The target is an AMP-binding protein from Pectobacterium.

Target sequence: VDFNATDTDLPHALIHTLFEQQVALTPDATAIVFEEQHITYDELNRRANRLAHHLLSLNVKPDDRVALCLERSPDMVVGLLGILKAGAAYVPLDPAYPAERLAYMLDDAAPVVLLTHSSRRDAFHHALPT

Starting nanobody binder, numbered sequentially along the chain: QVQLVETGGGLVQAGGSLRLSCAASGNIPTPDSMGWYRQAPGKQRELVAAISKGGSTNYADSVQGRFTISRDNAKNAVYLQMNSLTPEDTAVYFCNADIGLPDLGDLPLHYWGQGTQVTVSS

Predicted structure:
């Protein structure tokens, strides 16, 4: 995923703040180029806000862990930003890891919500019953 | 705000029965799937039973024939009838729902309740 924001050592909590500042400055500029898709700052921000709203409506609180298991894609960026906008702790799970390792990592993190595509749900269903 | 709320846990003697209930405390779309998981001390969390929106069920081998899952789509509720309980059924039981959100496309939220303790004494 090609993301135009600075790729730095900044804490993840600051990343969504800097992103929102950039949206205010250049809402129509391209924020992500993925394959042949161009997604603007405004569109990415709107999707991330919708995800954050849903997390908050499910009573996700500060310090709750939200796991994200998505391949590199615009959905992955929306997931990261949405989790951060909701104030939750982001837990990355690499979808390339074997199912047994993902199951262990998920049990260890004990997230309140897992965000993954429907096609991957069944892999977690049997190995991670949460 | 929405929460999955489990009720019906407690202490029961071996051979007894319990009925667990779980409902969303709020307005959500009808979940595509609801289910029950359990975690005994020192063990991984395991699937106990799951039920789809259309009524298809799946049970762990260890509970087949003793447990019955059902759901009420209008109430966004799921129930687990547990009969012929043994001490091996002692665990925290968690409600789970896979909540489809139309404005997120193929990116549903997989959500869990906080769990309810079931203890089966000999």
């Amino acid at each position: 995923v090609d993301f135009n924001a600075t790729d730095t050592d900044l804490p993840h909590a600051l990343i969504h703040t800097l992103f929102e500042q950039q949206v205010a400055l250049t809402p129509d500029a391209t924020a992500i180029v993925f394959e042949e898709q161009h997604i603007t700052y405004d569109e990415l921000n709107r999707r991330a806000n919708r995800l954050a709203h849903h997390l908050l409506s499910l009573n996700v609180k500060p310090d709750d862990r939200v796991a994200l298991c998505l391949e590199r894609s615009p959905d992955m960026v929306v997931g990261l930003l949405g989790i951060l906008k909701a104030g939750a702790a982001y837990v990355p799970l690499d979808p390339a890891y074997p199912a047994e390792r993902l199951a262990y990592m998920l049990d260890d993190a004990a997230p309140v919500v897992l965000l993954t595509h429907s096609s991957r749900r069944d892999a977690f269903h049997h190995a991670l019953p949460t | 705000q929405v929460q999955l709320v489990e009720t019906g846990g407690g202490l029961v003697q071996a051979g007894g029965s319990l009925r667990l209930s779980c409902a969303a405390s709020g307005n959500i779309p009808t979940p595509d799937s609801m289910g029950w998981y359990r975690q005994a001390p020192g063990k991984q969390r395991e699937l106990v039973a799951a039920i789809s929106k259309g009524g298809s069920t799946n049970y762990a081998d260890s509970v087949q024939g003793r447990f019955t899952i059902s759901r009420d789509n209008a109430k966004n509720a799921v129930y687990l009838q547990m009969n012929s309980l043994t001490p091996e059924d002692t665990a925290v039981y968690f409600c789970n729902a896979d909540i489809g959100l139309p404005d997120l496309g193929d990116l549903p939220l997989h959500y869990w309740g906080q769990g309810t303790q079931v203890t089966v004494s000999s």

All structures and binding effects described here are computed predictions rather than measurements.

Trial 1 makes the substitution Y111P in the binder's CDR3 loop, where the tyrosine rests against target L58 and V113. Does the variant bind less or more avidly than the starting design?

Prediction: More avidly. P111 only grazes target V112 and V113. Binder L109 gains contact with target H54, while binder D106 loses a hydrogen bond to target S118. These contacts hardly explain the gain, but proline's rigid ring may hold the loop in a useful shape. The variant becomes the template, the best design so far, on which further substitutions are made.

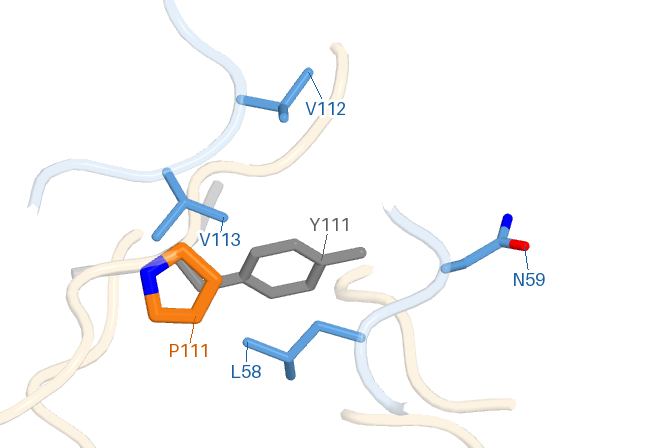
Y111P beside target L58, N59, V112 and V113, with the old side chain gray, the new one orange and target residues blue. Throughout, dashed lines are the polar contacts of just the one model drawn; only those that persist from model to model count as bonds in the text.

Trial 2 is L101G, at a CDR3 leucine that lies against H54 on a target helix. Does it improve, impair or maintain binding?

Prediction: Likely impairs, and severely. The variant has no reliable modelled placement on the target. Glycine removes the side chain covering the histidine and makes the backbone more flexible, and either effect could be responsible. The template keeps L101.

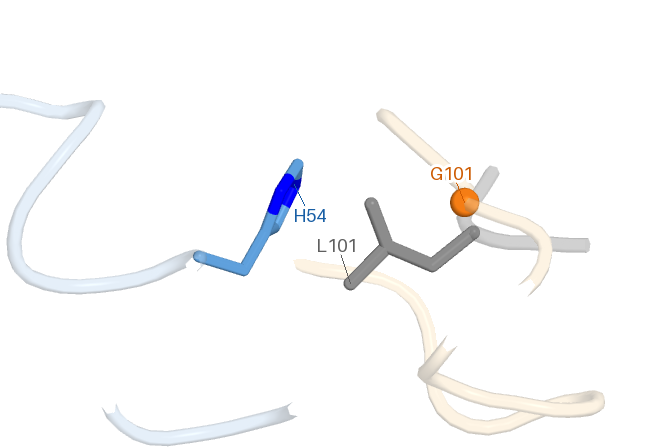
L101G beside target H54.

Trial 3 combines L101Y+D103Y+L104I in CDR3. Binder L101 touches target H54, binder D103 contacts and hydrogen-bonds to target R50 and H54, and binder L104 lies against target R47, R50 and L51. Where does the variant stand relative to the template?

Prediction: Far behind, with no convincing bound arrangement. Added aromatic bulk, the missing acid or isoleucine's different branching might spoil the fit against the helix, but their effects cannot be separated here. None is kept.

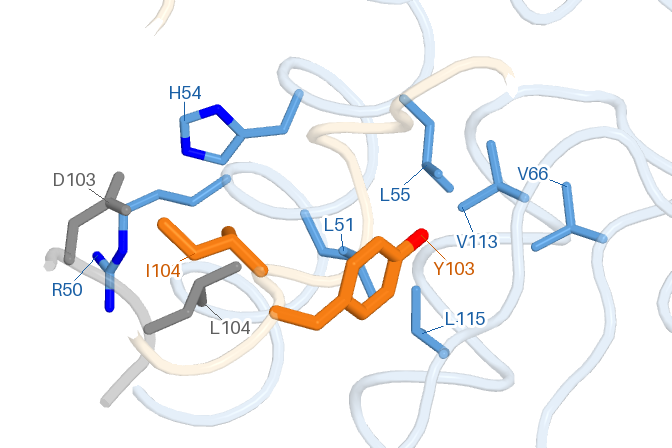
L104I and D103Y overlaid on the template's pose, near target R50, L51, H54 and L55.

Trial 4 is L101F, again replacing the binder leucine that meets target H54. Gain, loss or no change?

Prediction: A large gain. F101 still sits against target H54. Binder L104 trades target R47 for H54, and binder L109 trades target L55 and V113 for L51. A flat, nonpolar ring plausibly covers the histidine better than leucine does. The similar tyrosine appeared only alongside other substitutions, so trial 3 does not rule out an aromatic preference. L101F joins the template.

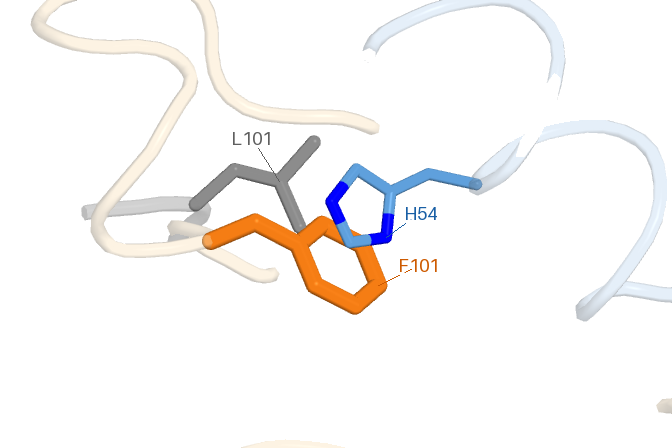
L101F beside target H54.

Trial 5 is D103L. This CDR3 aspartate lies against target R50 and H54, hydrogen-bonding to the arginine through its backbone and to the histidine through its side chain. Does the variant bind less or more avidly than the template?

Prediction: Much less avidly. No dependable complex emerges. Leucine is of broadly similar shape, but its side chain cannot hydrogen-bond to the histidine or offer negative charge near the arginine, which probably accounts for the loss. D103 stays.

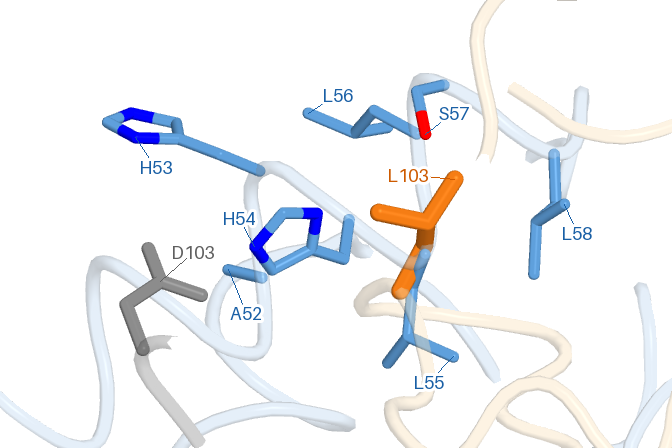
D103L overlaid on the template's pose, with target residues A52 through L58.

Trial 6 brings together S56N+D103H+D106N. Binder S56, in CDR2, brushes target P129. In CDR3, D103 bonds to target R50 and H54, and the backbone of D106 bonds to target H117. Is binding improved, impaired or maintained?

Prediction: Likely impaired, by a wide margin. The binder cannot be placed with confidence. Losing D103 is a reasonable suspect given trial 5, although the other substitutions may contribute. The template is unchanged.

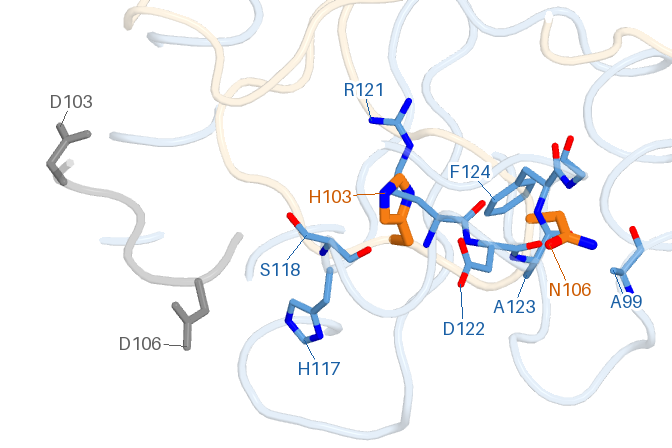
D103H and D106N overlaid on the template's pose, with target residues including H117, S118, R121 and H125.

Trial 7 swaps acids and amides in CDR3 with N96D+D98N+D106N. Binder N96 hydrogen-bonds to target R121, binder D98 to target S118, and the backbone of binder D106 to target H117. How does the variant compare with the template?

Prediction: Far behind, without a trustworthy binding geometry. Side-chain sizes hardly change, which suggests that the placement of charges and hydrogen-bonding groups matters here. No single substitution can be blamed, and all are dropped.

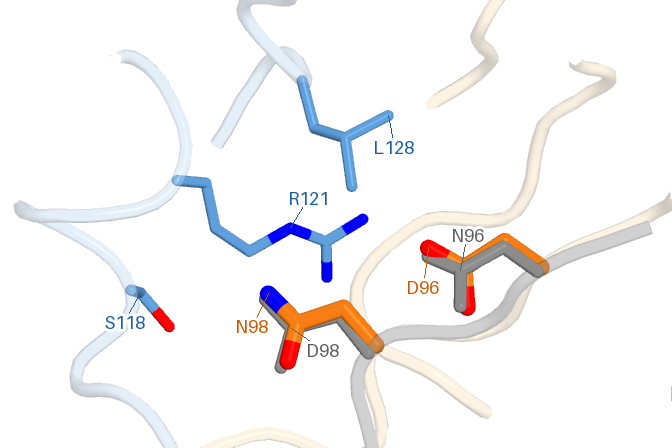
D98N and N96D overlaid on the template's pose, near target S118, R121 and L128.

Trial 8 pairs F101S+D103L. Both binder residues contact target H54, and the aspartate also engages target R50. Is this a gain, a loss or no change?

Prediction: A large loss, with no well-defined complex. D103L does comparable predicted damage alone, so the cost of shrinking phenylalanine to a small, polar serine cannot be read from this pair. The template keeps F101 and D103.

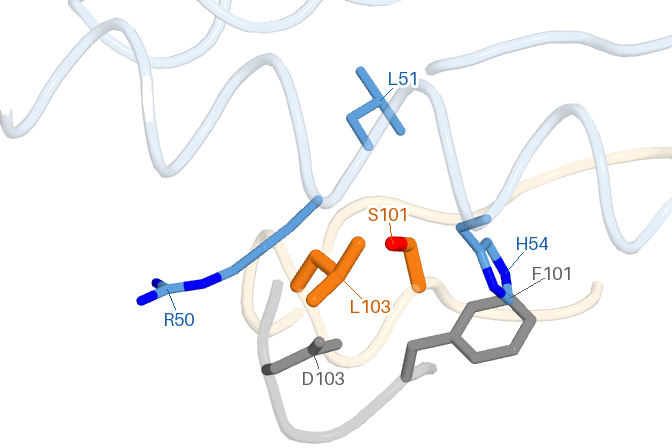
D103L and F101S beside target R50, L51 and H54.

Trial 9 is N58K+P108A. Binder N58, in CDR2, hydrogen-bonds to the backbone of target A127 and touches target P129. Binder P108, in CDR3, rests on target H117. Is binding less or more avid than the template's?

Prediction: More avid. K58 only skims target H126, A127 and P129, while A108 forms a backbone-to-backbone hydrogen bond with target T116. Binder D32 gains a salt bridge to target R121, though binder H110 loses contact with that arginine. Alanine has the backbone NH that proline lacks, which may help CDR3 pair with the target strand, but neither substitution is tested alone. Both enter the template.

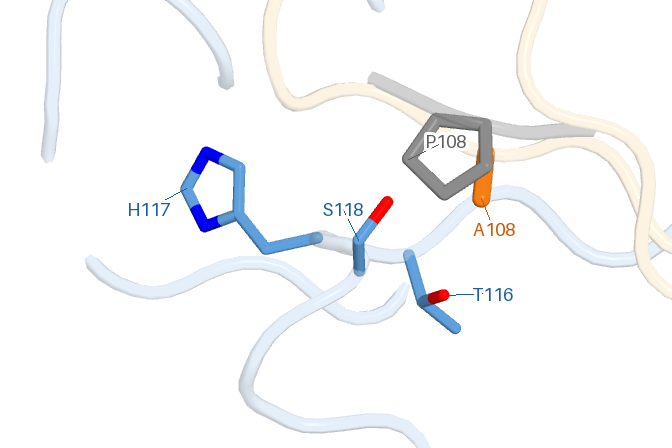
P108A beside target T116, H117 and S118.

Trial 10 combines D32W+S56A+L109D. Binder D32, in CDR1, makes the salt bridge to target R121, and binder S56 lightly touches target P129. In CDR3, L109 nestles among target L51, L55, L58, V113 and L115. Does the set improve, impair or maintain binding?

Prediction: Likely impairs, greatly. No credible bound structure results. Burying a charge among nonpolar side chains is usually costly, and tryptophan cannot keep the salt bridge, so either or both could explain the result. The set is discarded.

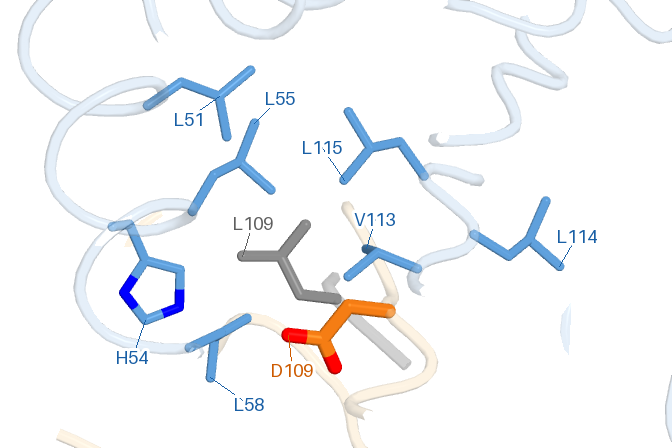
L109D among target residues including L51, L55, L58, V113 and L115.

Trial 11 is L104E+P111Y. Binder L104 lies against target R50, L51 and H54, while binder P111 grazes target L58, V112 and V113. Where does this variant stand against the template?

Prediction: Far behind. E104 forms salt bridges with target R47 and R50 but leaves target L51 and H54, and Y111 touches target V113. The new charge pairs apparently fail to make up for the lost nonpolar contact, the loss of the proline favored in trial 1, or both. Neither substitution is kept.

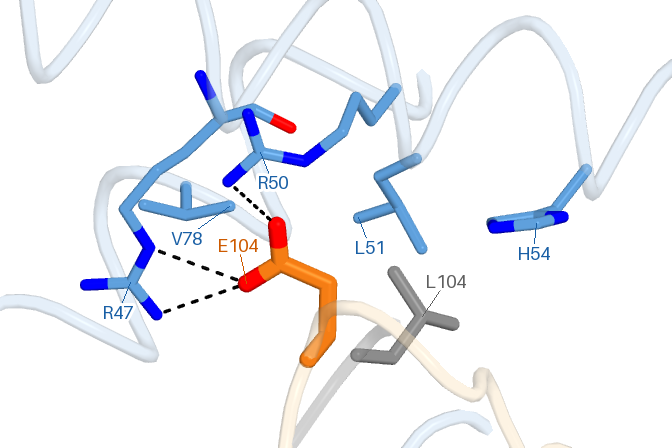
L104E near target R47, R50, L51 and H54.

Trial 12 makes S33P+A108Y+P111K. Binder S33, in CDR1, touches target L128, binder A108 pairs with the backbone of target T116, and binder P111 brushes target L58, V112 and V113. Gain, loss or no change?

Prediction: Essentially no change. Y108 keeps the backbone pairing, reaches target S118 and hydrogen-bonds to target R121. K111 bonds to the backbone of target L58. However, P33 has no lasting target contact, and binder D98 loses its salt bridge to target R121. Gains and losses may cancel, and the template stays as it is.

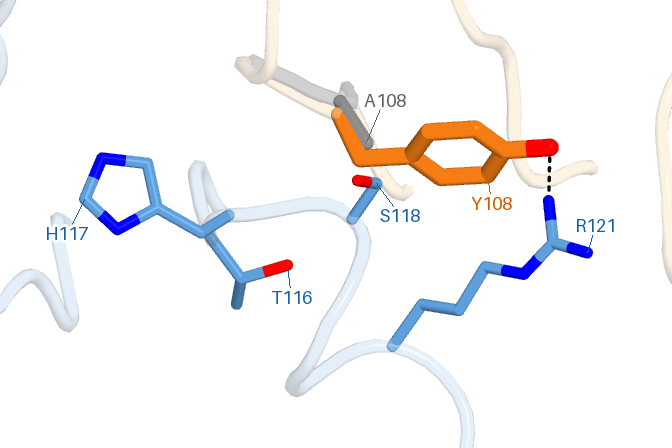
A108Y beside target T116, H117, S118 and R121.

Trial 13 is P111R alone, replacing the binder proline that lightly meets target L58, V112 and V113. Does the variant bind less or more avidly?

Prediction: Less avidly. R111 hydrogen-bonds to the backbones of target L58 and V112, but binder W112 loses its backbone pairing with target V112, and binder Y37 loses a bond to target H125. Proline's influence on loop shape may be worth more than the added side-chain bonds. P111 remains.

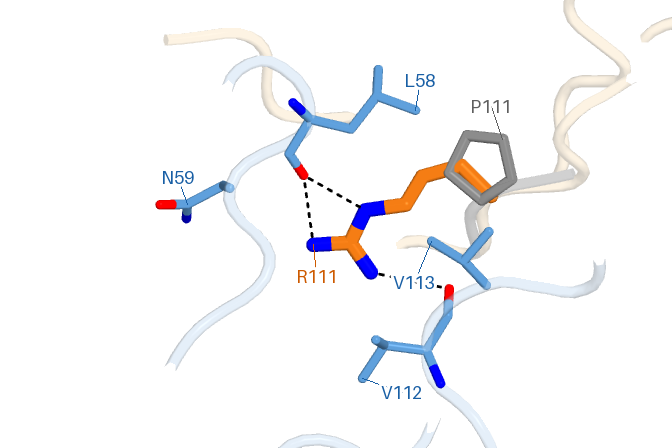
P111R beside target L58, N59, V112 and V113.

Trial 14 combines S52D+N96F+D103E. Binder S52, in CDR2, touches target T130, binder N96 now has no persistent partner, and binder D103 bonds to target R50 and H54. Do these substitutions improve, impair or maintain binding?

Prediction: Likely impair. Neither D52 nor F96 holds a target contact. E103 still touches target R50 and hydrogen-bonds to target H54, but its backbone bond to the arginine is gone. The longer acid may fit less neatly than aspartate, although the other substitutions cloud that reading. None is carried forward.

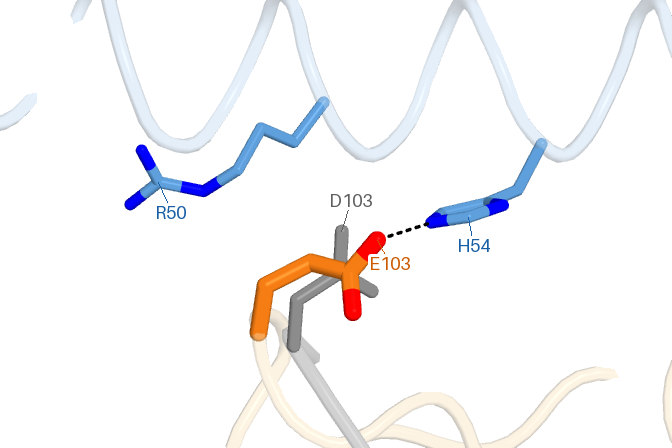
D103E beside target R50 and H54.

Trial 15 is G35L+D98Q+A108I. Binder G35, in CDR1, makes no consistent target contact, binder D98 forms a salt bridge with target R121, and binder A108 pairs with the backbone of target T116. Where does the variant stand relative to the template?

Prediction: Ahead. L35 reaches target H125. Q98 gives up the salt bridge but stays against target R121, hydrogen-bonding to its backbone and to target D122. I108 keeps the strand pairing and adds contact with target S118. The larger nonpolar side chains may fill gaps, and glutamine can donate hydrogen bonds that a charged aspartate cannot. The credit belongs to the set, which joins the template.

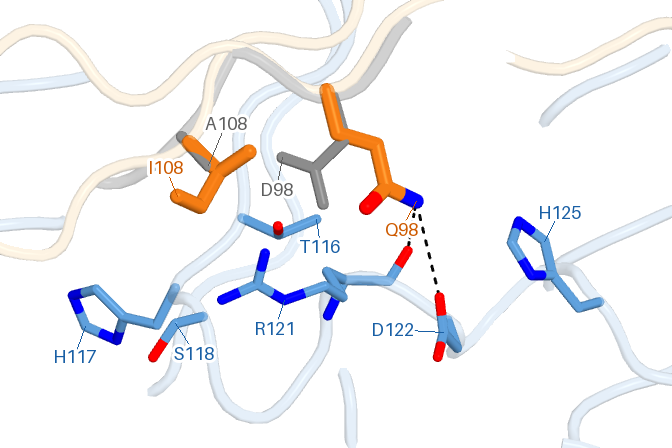
A108I and D98Q near target T116, S118, R121, D122 and H125.

Trial 16 pairs L107N+I108A in CDR3. Binder L107 lies against target L70 and D75, while binder I108 pairs with target T116 and touches target S118. Gain, loss or no change?

Prediction: A loss. N107 hydrogen-bonds to target D75 but leaves target L70, and A108 keeps the backbone pairing without reaching target S118. Binder Q98 also loses its bond to target D122. Reduced nonpolar contact at either position probably outweighs the new polar bonds. The template keeps L107 and I108.

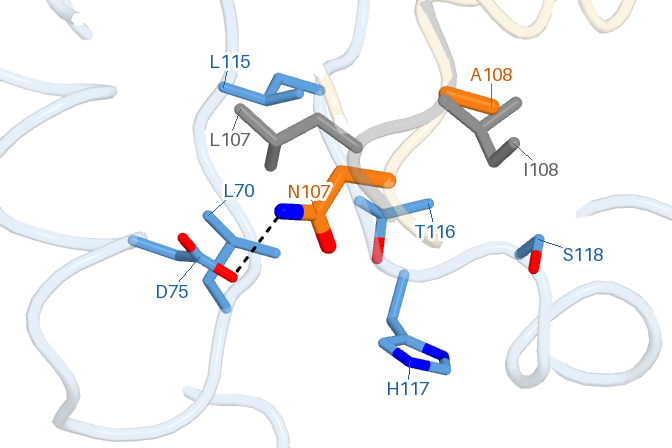
L107N and I108A near target L70, D75, T116 and S118.

The best design overall comes from trial 15. It carries G35L+N58K+D98Q+L101F+P108I+Y111P relative to the starting nanobody and is predicted to bind far better.

Final sequence: QVQLVETGGGLVQAGGSLRLSCAASGNIPTPDSMLWYRQAPGKQRELVAAISKGGSTKYADSVQGRFTISRDNAKNAVYLQMNSLTPEDTAVYFCNAQIGFPDLGDLILHPWGQGTQVTVSS

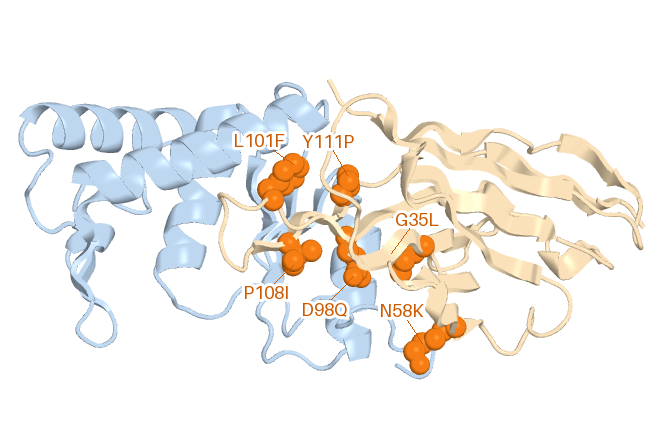
The final complex, with the target pale blue, the binder pale orange and side chains that differ from the start as orange spheres.

The predictions favor a binder whose CDR3 grips both the target helix around H54 and the target strand around T116. At the helix, they favor phenylalanine at binder position 101 and a short, hydrogen-bonding aspartate at 103. These choices and proline at binder position 111 have the clearest support, because single substitutions isolate them. Leucines at binder positions 104, 107 and 109 appear to suit the target's nonpolar surfaces, though they are tested only in combinations.

Along the strand, the modelled interface uses backbone hydrogen bonds from binder positions 108, 110 and 112, so a residue with a free backbone NH, such as isoleucine, seems preferable at 108. Binder L35 and Q98, favored as part of a set, join binder D32 in engaging the target patch formed by R121, D122 and H125.

The predictions disfavor stripping the side chain from binder position 101, replacing binder D103, or exchanging binder P111 for arginine or tyrosine. They also disfavor combinations that make those CDR3 leucines polar or charged, even when a new hydrogen bond or salt bridge appears in return.